Antibody variants against a MoaD-related protein

Our target is the molybdopterin cofactor biosynthesis MoaD-related C-terminal domain-containing protein from unclassified Chloroflexota.

Target sequence: MFQHIYELRSMPLWLLQIYLEEVNGILQENGWYIGPGWRAKIEKMNDFHIGSLSVGQVRLEWWGDEVANKEILPKLEQKMIRAGG

Starting antibody Fv, each chain numbered sequentially: VH: DVQLQESGPSLVKPSQTLSLTCSVTGDSISNSHWSWIRKFPGNRLEYMGYVTSSGNTLYNPSLKSRISITRDTSKNQYYLDLNSVTTEDTATYYCANGGLEYWGQGTLVTVSA VL: DIVLTQSPATLSVTPGNSVSLSCRASQSVGNNLHWYQQKSHESPRLLIKFASQLESGIPSRFSGSGSGTDFTLSINSVETEDFGMYFCQQSESPLFTFGGGTKLEIK

A model of the two together, with the target as the first chain:
Amino acid sequence: MFQHIYELRSMPLWLLQIYLEEVNGILQENGWYIGPGWRAKIEKMNDFHIGSLSVGQVRLEWWGDEVANKEILPKLEQKMIRAGG
Amino acid sequence: DVQLQESGPSLVKPSQTLSLTCSVTGDSISNSHWSWIRKFPGNRLEYMGYVTSSGNTLYNPSLKSRISITRDTSKNQYYLDLNSVTTEDTATYYCANGGLEYWGQGTLVTVSA
Amino acid sequence: DIVLTQSPATLSVTPGNSVSLSCRASQSVGNNLHWYQQKSHESPRLLIKFASQLESGIPSRFSGSGSGTDFTLSINSVETEDFGMYFCQQSESPLFTFGGGTKLEIK
Repeated sequence: MFQHIYELRSMPLWLLQIYLEEVNGILQENGWYIGPGWRAKIEKMNDFHIGSLSVGQVRLEWWGDEVANKEILPKLEQKMIRAGG
Repeated sequence: DVQLQESGPSLVKPSQTLSLTCSVTGDSISNSHWSWIRKFPGNRLEYMGYVTSSGNTLYNPSLKSRISITRDTSKNQYYLDLNSVTTEDTATYYCANGGLEYWGQGTLVTVSA
Repeated sequence: DIVLTQSPATLSVTPGNSVSLSCRASQSVGNNLHWYQQKSHESPRLLIKFASQLESGIPSRFSGSGSGTDFTLSINSVETEDFGMYFCQQSESPLFTFGGGTKLEIK
């Protein structure tokens, strides 16, 4: 499996959870989302600061096989680019 | 492009259930989460809740015992049911996508005896 | 709930002048603050997302700034089509909330 790490600004944790569900992820007791040929974990990070500007950060750790990274991950990436929800 | 259209009655009597339909075109509702919002007389907007692609919901706590948001993916529609309405539920009701980027045109629902 | 307080409630302006509208959040929302315009008999229209990102198709005279709790929508050289209601909305919480609105009207 191949790893992809995302540090996402302006992405609330609750919304990333919804996006993982939208690509058929199922939350496990250990905090990982599991889908066909992939697994992912998300966590809230400390806010990012530049001067007086403060923005939230979340970390997405993704592991996918070749098929998941070709067919599923791009759909998730597109959702993470969209504004607001 | 995604388009949303509300439909349902414009007049509902107190104690009845307000039922609205949102018809979505330009995308499948199974790929996203979907929202209901209302605007009261006097221009106050209230987020009512959403339904997710897996059928999970979030409801505004002020409405929790009275609200239900459901969907029918075969019709590409989702629904609002608000039971036990009072005159305070008179508002323009909007459906919108989860990120509130695309809105329906709104439908005024008046609750009156 | 995250309360958004908009000021002023009404802002009277002569077309051609510039204005700023304020939105203050009761707790930090980072940059998860969005601005909408609503004209009479229309649905809300997204103008600015994530505090400062101009939505596609919105005129460049609109801009947004701020983060955390204090946010500003600016309109440079107001035009007659800009009159109407302006709302801020936060998405930091899954329970979205809106400000009370600012009415922009002709002076």

Every structure and outcome here is a computed prediction, not a measurement.

We begin with H:Ser32→Tyr + H:Gly98→Ser, where H: and L: mark the antibody's heavy and light chains; target residues have no prefix. Relative to the starting design, our template, the pair is predicted to strongly disfavor complex formation. H:Ser32 in CDR-H1 only grazes Glu22, and H:Gly98 in CDR-H3 grazes Gly85. Both grow, so crowding is possible, but the variant has no reliable placement to inspect.

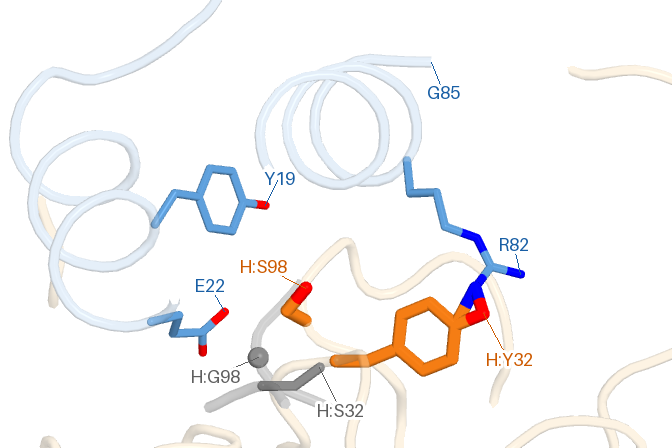
H:Ser32→Tyr + H:Gly98→Ser near Glu22 and Gly85, with old side chains gray, new ones orange and target residues blue. Each close-up shows one of several predicted models, with close polar atoms joined by dashes; the text counts only contacts that most of the models share.

With H:Tyr50→Phe + L:Gly30→Leu, the predicted hold on the target is neither firmer nor looser. In CDR-H2, either ring rests against Ile18, suggesting that the hydroxyl is dispensable. In CDR-L1, leucine trades glycine's faint contact with Ser54 and Val55 for packing against Asp47. We keep the template.

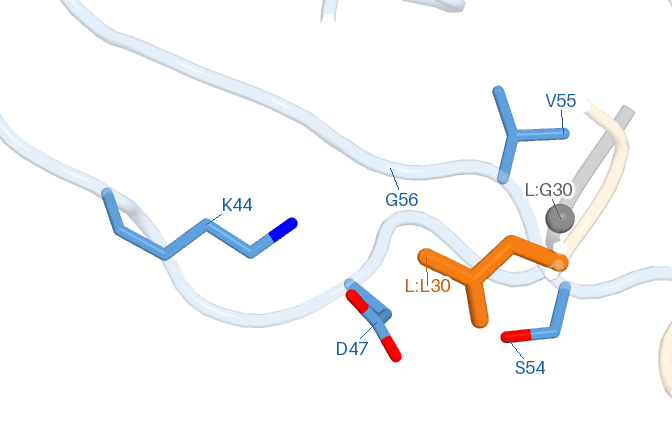
L:Gly30→Leu beside Asp47, Ser54 and Val55.

The binder is next changed by H:Tyr50→Trp + L:Pro94→Phe. What follows for predicted binding is severe impairment. The template's tyrosine lies against Ile18, and its CDR-L3 proline against Trp14. Larger rings may not fit this helix face, though with the new pose uncertain, that is an inference.

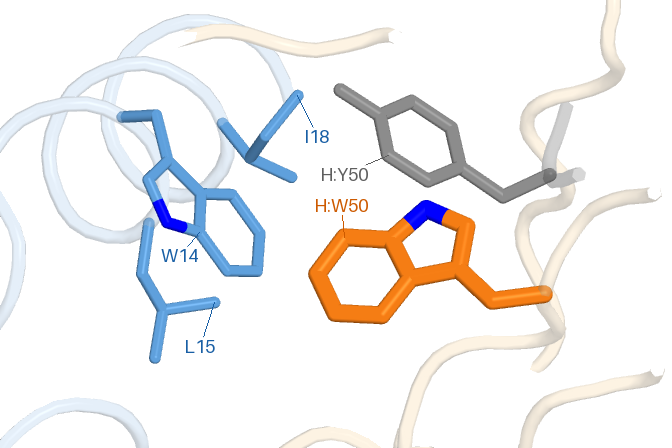
H:Tyr50→Trp with Trp14, Leu15 and Ile18.

Predicted binding strength for H:Ser53→Arg + L:Pro94→Met is far lower than for the template. H:Ser53 sits against Glu22, so arginine might seem a natural partner, yet no convincing complex emerges. The variant also gives up the rigid proline beside Trp14, and either change could be responsible.

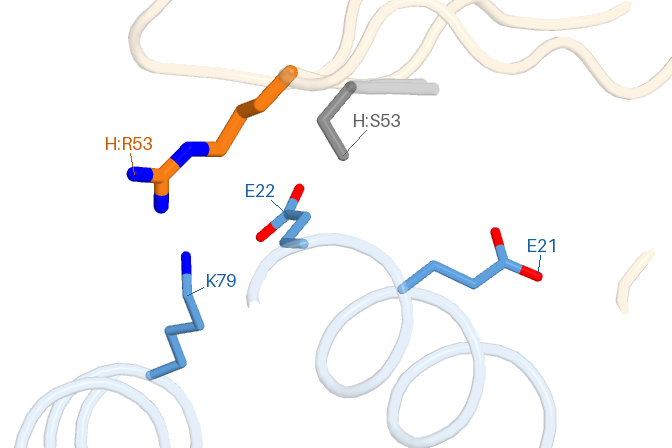
H:Ser53→Arg near Glu21, Glu22 and Lys79.

For H:Ser54→Asp + H:Tyr102→Asn, the computed verdict is detrimental. H:Ser54 hydrogen-bonds to Glu21, and aspartate would bring like charges together. H:Tyr102 in CDR-H3 has no lasting contact with the target. Repulsion is plausible, but the variant's placement is too uncertain to confirm it.

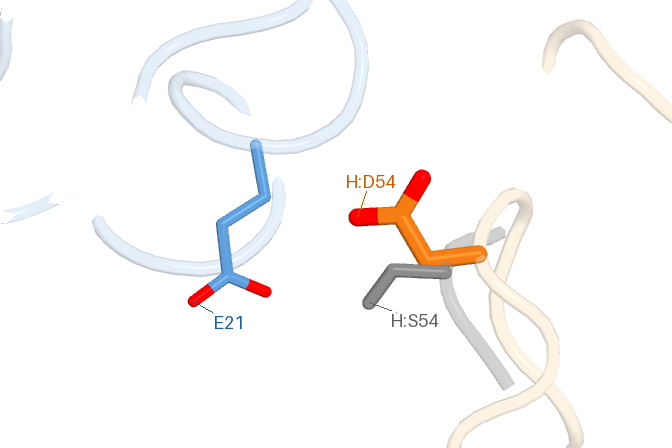
H:Ser54→Asp beside Glu21.

Relative to the template, H:Tyr50→Thr + L:Gly30→Arg is predicted to strongly disfavor complex formation. Threonine removes the ring covering Ile18, while arginine adds bulk and charge where glycine hardly meets the target. Lost packing may matter, though we have no trustworthy pose.

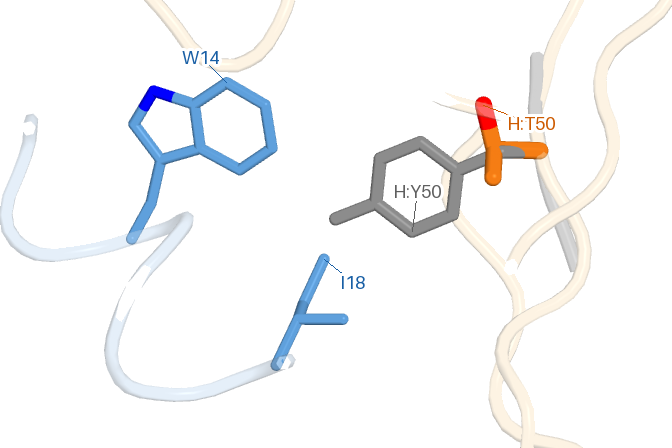
H:Tyr50→Thr near Trp14 and Ile18, with the variant laid onto the template's pose.

With H:Ser32→Thr + L:Glu92→Thr, the modelled hold is looser. H:Ser32 just brushes Glu22, and L:Glu92 bonds to Trp14 through its backbone, which threonine could also offer. These contacts do not explain the loss, and the variant cannot be placed with confidence.

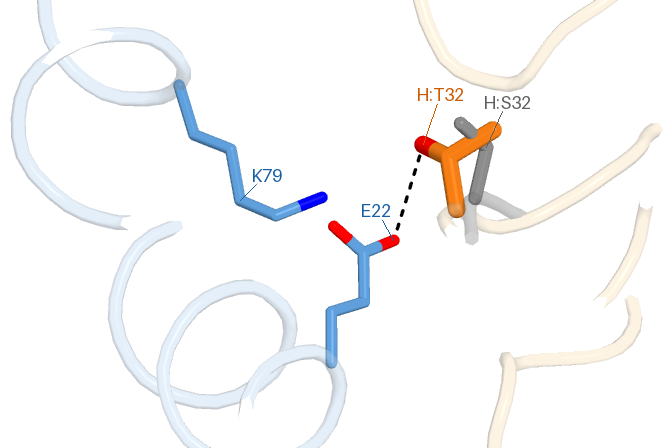
H:Ser32→Thr near Glu22 and Lys79.

Now we change the binder by H:Asn31→Ser + L:Gly30→Leu. The prediction for binding is enhancement. H:Ser31 keeps the backbone hydrogen bond to Lys79, and L:Leu30 lightly touches Lys44, Asp47, Ser54 and Gly56. Elsewhere, H:Thr52 gains packing on Glu21 while L:Asn32 loses it on Pro12. The same leucine appeared earlier in a neutral pair, and these small shifts offer no clear explanation. Both changes enter the template.

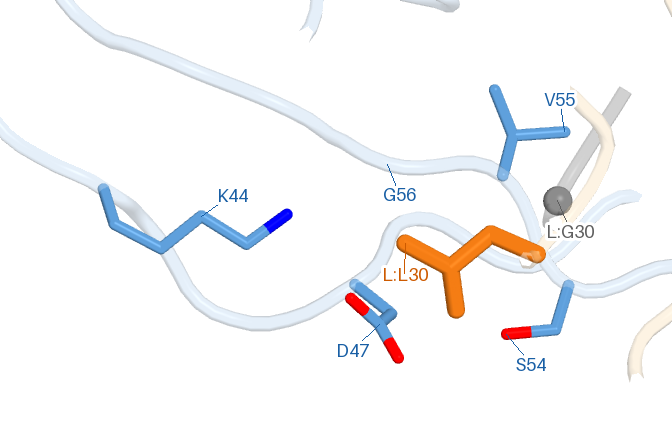
L:Gly30→Leu among Lys44, Asp47, Ser54 and Gly56.

Binding strength for H:Ser31→Gly + L:Pro94→Val is computed to be far lower than for this new template, and the pose is unresolved. Glycine could still bond to Lys79 through its backbone, but may loosen the loop. Valine is yet another replacement for the proline against Trp14 in a pair that fares badly, hinting that proline's shape matters.

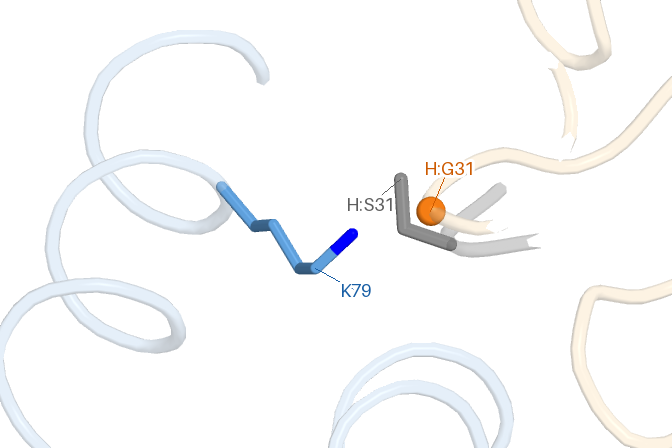
H:Ser31→Gly near Lys79, with the variant laid onto the template's pose.

For H:His33→Trp + L:Ser93→Asp, the predicted verdict is strongly beneficial. Histidine in CDR-H1 packs against Ile18 and bonds to Glu22 through both side chain and backbone. Tryptophan keeps the backbone bond and spreads across Trp14, Leu15 and Ile18, a nonpolar patch suited to its broad ring. L:Asp93, like serine, only skims Trp14. Nearby, H:Ser53 gains a bond to the Glu22 backbone, and H:Ser54 loses its backbone bond to Glu21. Wider packing is the likeliest explanation, although neither change is tested alone. Both are carried forward.

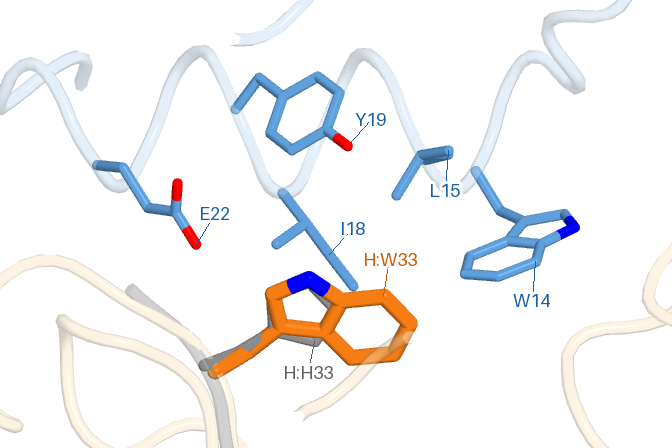
H:His33→Trp with Trp14, Leu15, Ile18 and Glu22.

Relative to that template, H:Ser53→Lys + L:Pro94→Met is expected to strongly disfavor complex formation. It removes a serine that packs and bonds at Glu22, along with the proline against Trp14, and yields no dependable pose. Since methionine also accompanied arginine earlier, we cannot tell whether position H:53 itself rejects long, positive side chains.

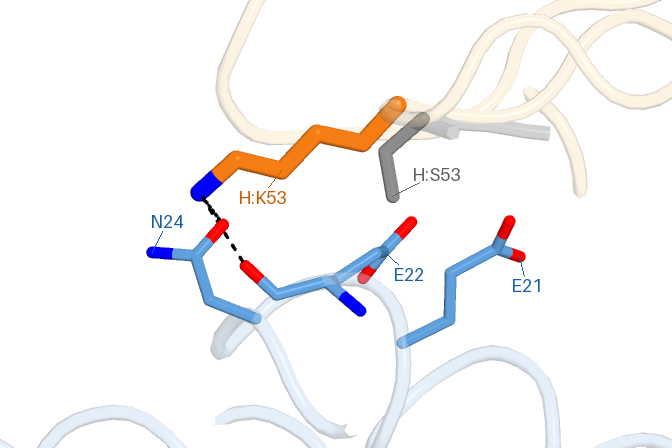
H:Ser53→Lys near Glu21, Glu22 and Asn24.

With H:Ser54→Arg + H:Gly99→Glu, the predicted hold is firmer. Arginine replaces serine's hydrogen bond to Glu21 with packing along that residue, and bonds to the backbone of Gly25. In CDR-H3, where glycine had no steady contact, glutamate bonds to Tyr19 and forms a salt bridge with Arg82. L:Asn32 gains a bond to the Ser10 backbone and L:Phe50 packs against Arg82, while H:Thr52 and H:Asn56 lose bonds to Glu21, and H:Ser53 to Glu22. Each new charge suits its surroundings, so both may contribute. This becomes the template.

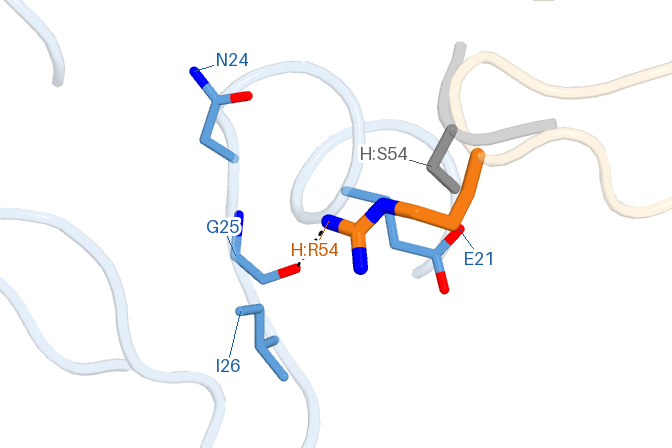
H:Ser54→Arg beside Glu21 and Gly25.

We then change the binder by H:Tyr50→Glu + L:Leu30→Phe. What follows, in the model, is severe impairment. Glutamate scarcely reaches Ile18, putting a charge where a ring covered a nonpolar side chain, which is probably costly. At L:30, packing moves from Ser10, where the template's leucine now rests, to Asp47.

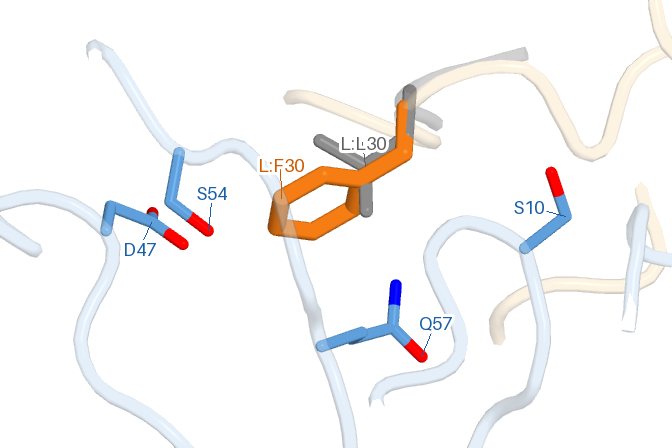
L:Leu30→Phe with Ser10 and Asp47.

Predicted binding strength for H:Ser31→Asp + H:Tyr50→Phe is about level with the template. Aspartate keeps the backbone bond to Lys79, and phenylalanine again preserves packing on Ile18. With those contacts intact, the pair offers no advantage, and the template stays.

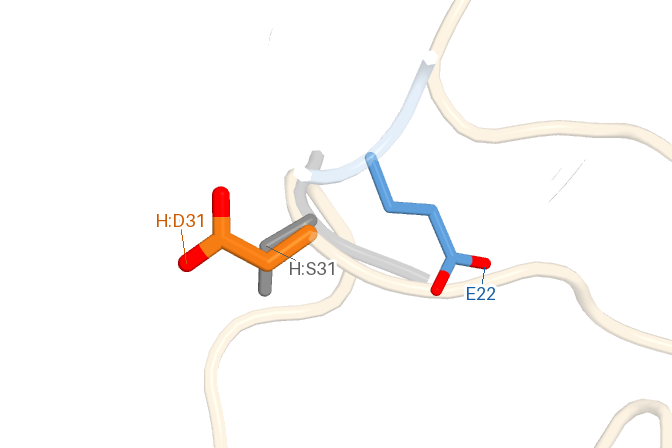
H:Ser31→Asp near Glu22.

For L:Phe50→Tyr + L:Phe96→Ser, the computed verdict is inconsequential. In CDR-L2, tyrosine retains the packing on Arg82, Ala83 and Gly84 and adds a bond to the Ala83 backbone. In CDR-L3, serine gives up phenylalanine's contact with Trp14. A gain and a loss may cancel, or both may be minor. Neither change is kept.

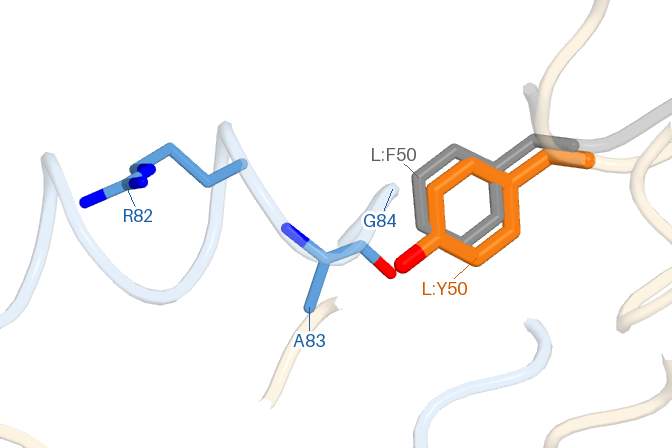
L:Phe50→Tyr against Arg82, Ala83 and Gly84.

The best design overall therefore carries H:Asn31→Ser + H:His33→Trp + H:Ser54→Arg + H:Gly99→Glu + L:Gly30→Leu + L:Ser93→Asp. It has a confidently modelled interface and is predicted to bind far better than the starting antibody.

Final sequence: VH: DVQLQESGPSLVKPSQTLSLTCSVTGDSISSSWWSWIRKFPGNRLEYMGYVTSRGNTLYNPSLKSRISITRDTSKNQYYLDLNSVTTEDTATYYCANGELEYWGQGTLVTVSA VL: DIVLTQSPATLSVTPGNSVSLSCRASQSVLNNLHWYQQKSHESPRLLIKFASQLESGIPSRFSGSGSGTDFTLSINSVETEDFGMYFCQQSEDPLFTFGGGTKLEIK

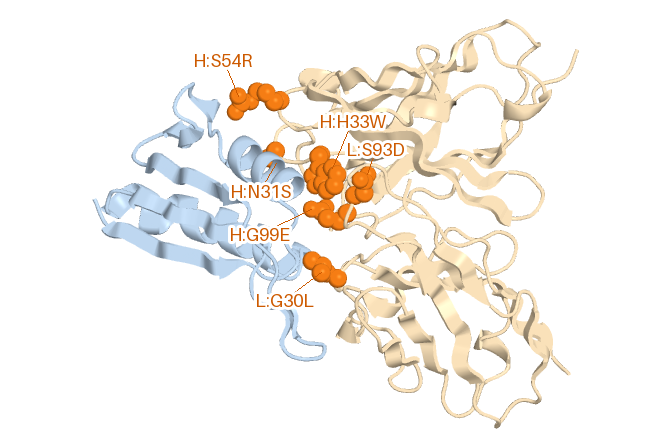
The final complex, with the target pale blue, the binder pale orange and side chains that differ from the start as orange spheres.

So what does this target want? The predictions favor nonpolar cover for the helix bearing Trp14, Leu15 and Ile18: tryptophan at H:33, tyrosine or phenylalanine at H:50, and proline at L:94. Around that patch they favor complementary charge, with arginine at H:54 by Glu21, and glutamates at H:99 and H:101 facing Arg82. An aromatic ring at L:50 covers Arg82 through Gly84, L:Leu30, L:Asn31 and L:Asn32 meet Ser10, and backbone bonds from H:31 and L:92 reach Lys79 and Trp14.

The predictions argue against replacing L:Pro94, against tryptophan, threonine or glutamate at H:50, and against aspartate at H:54, enlarging H:Ser32, or long, basic side chains at H:53. Because every change comes paired with another, these remain cautions rather than rules for single residues.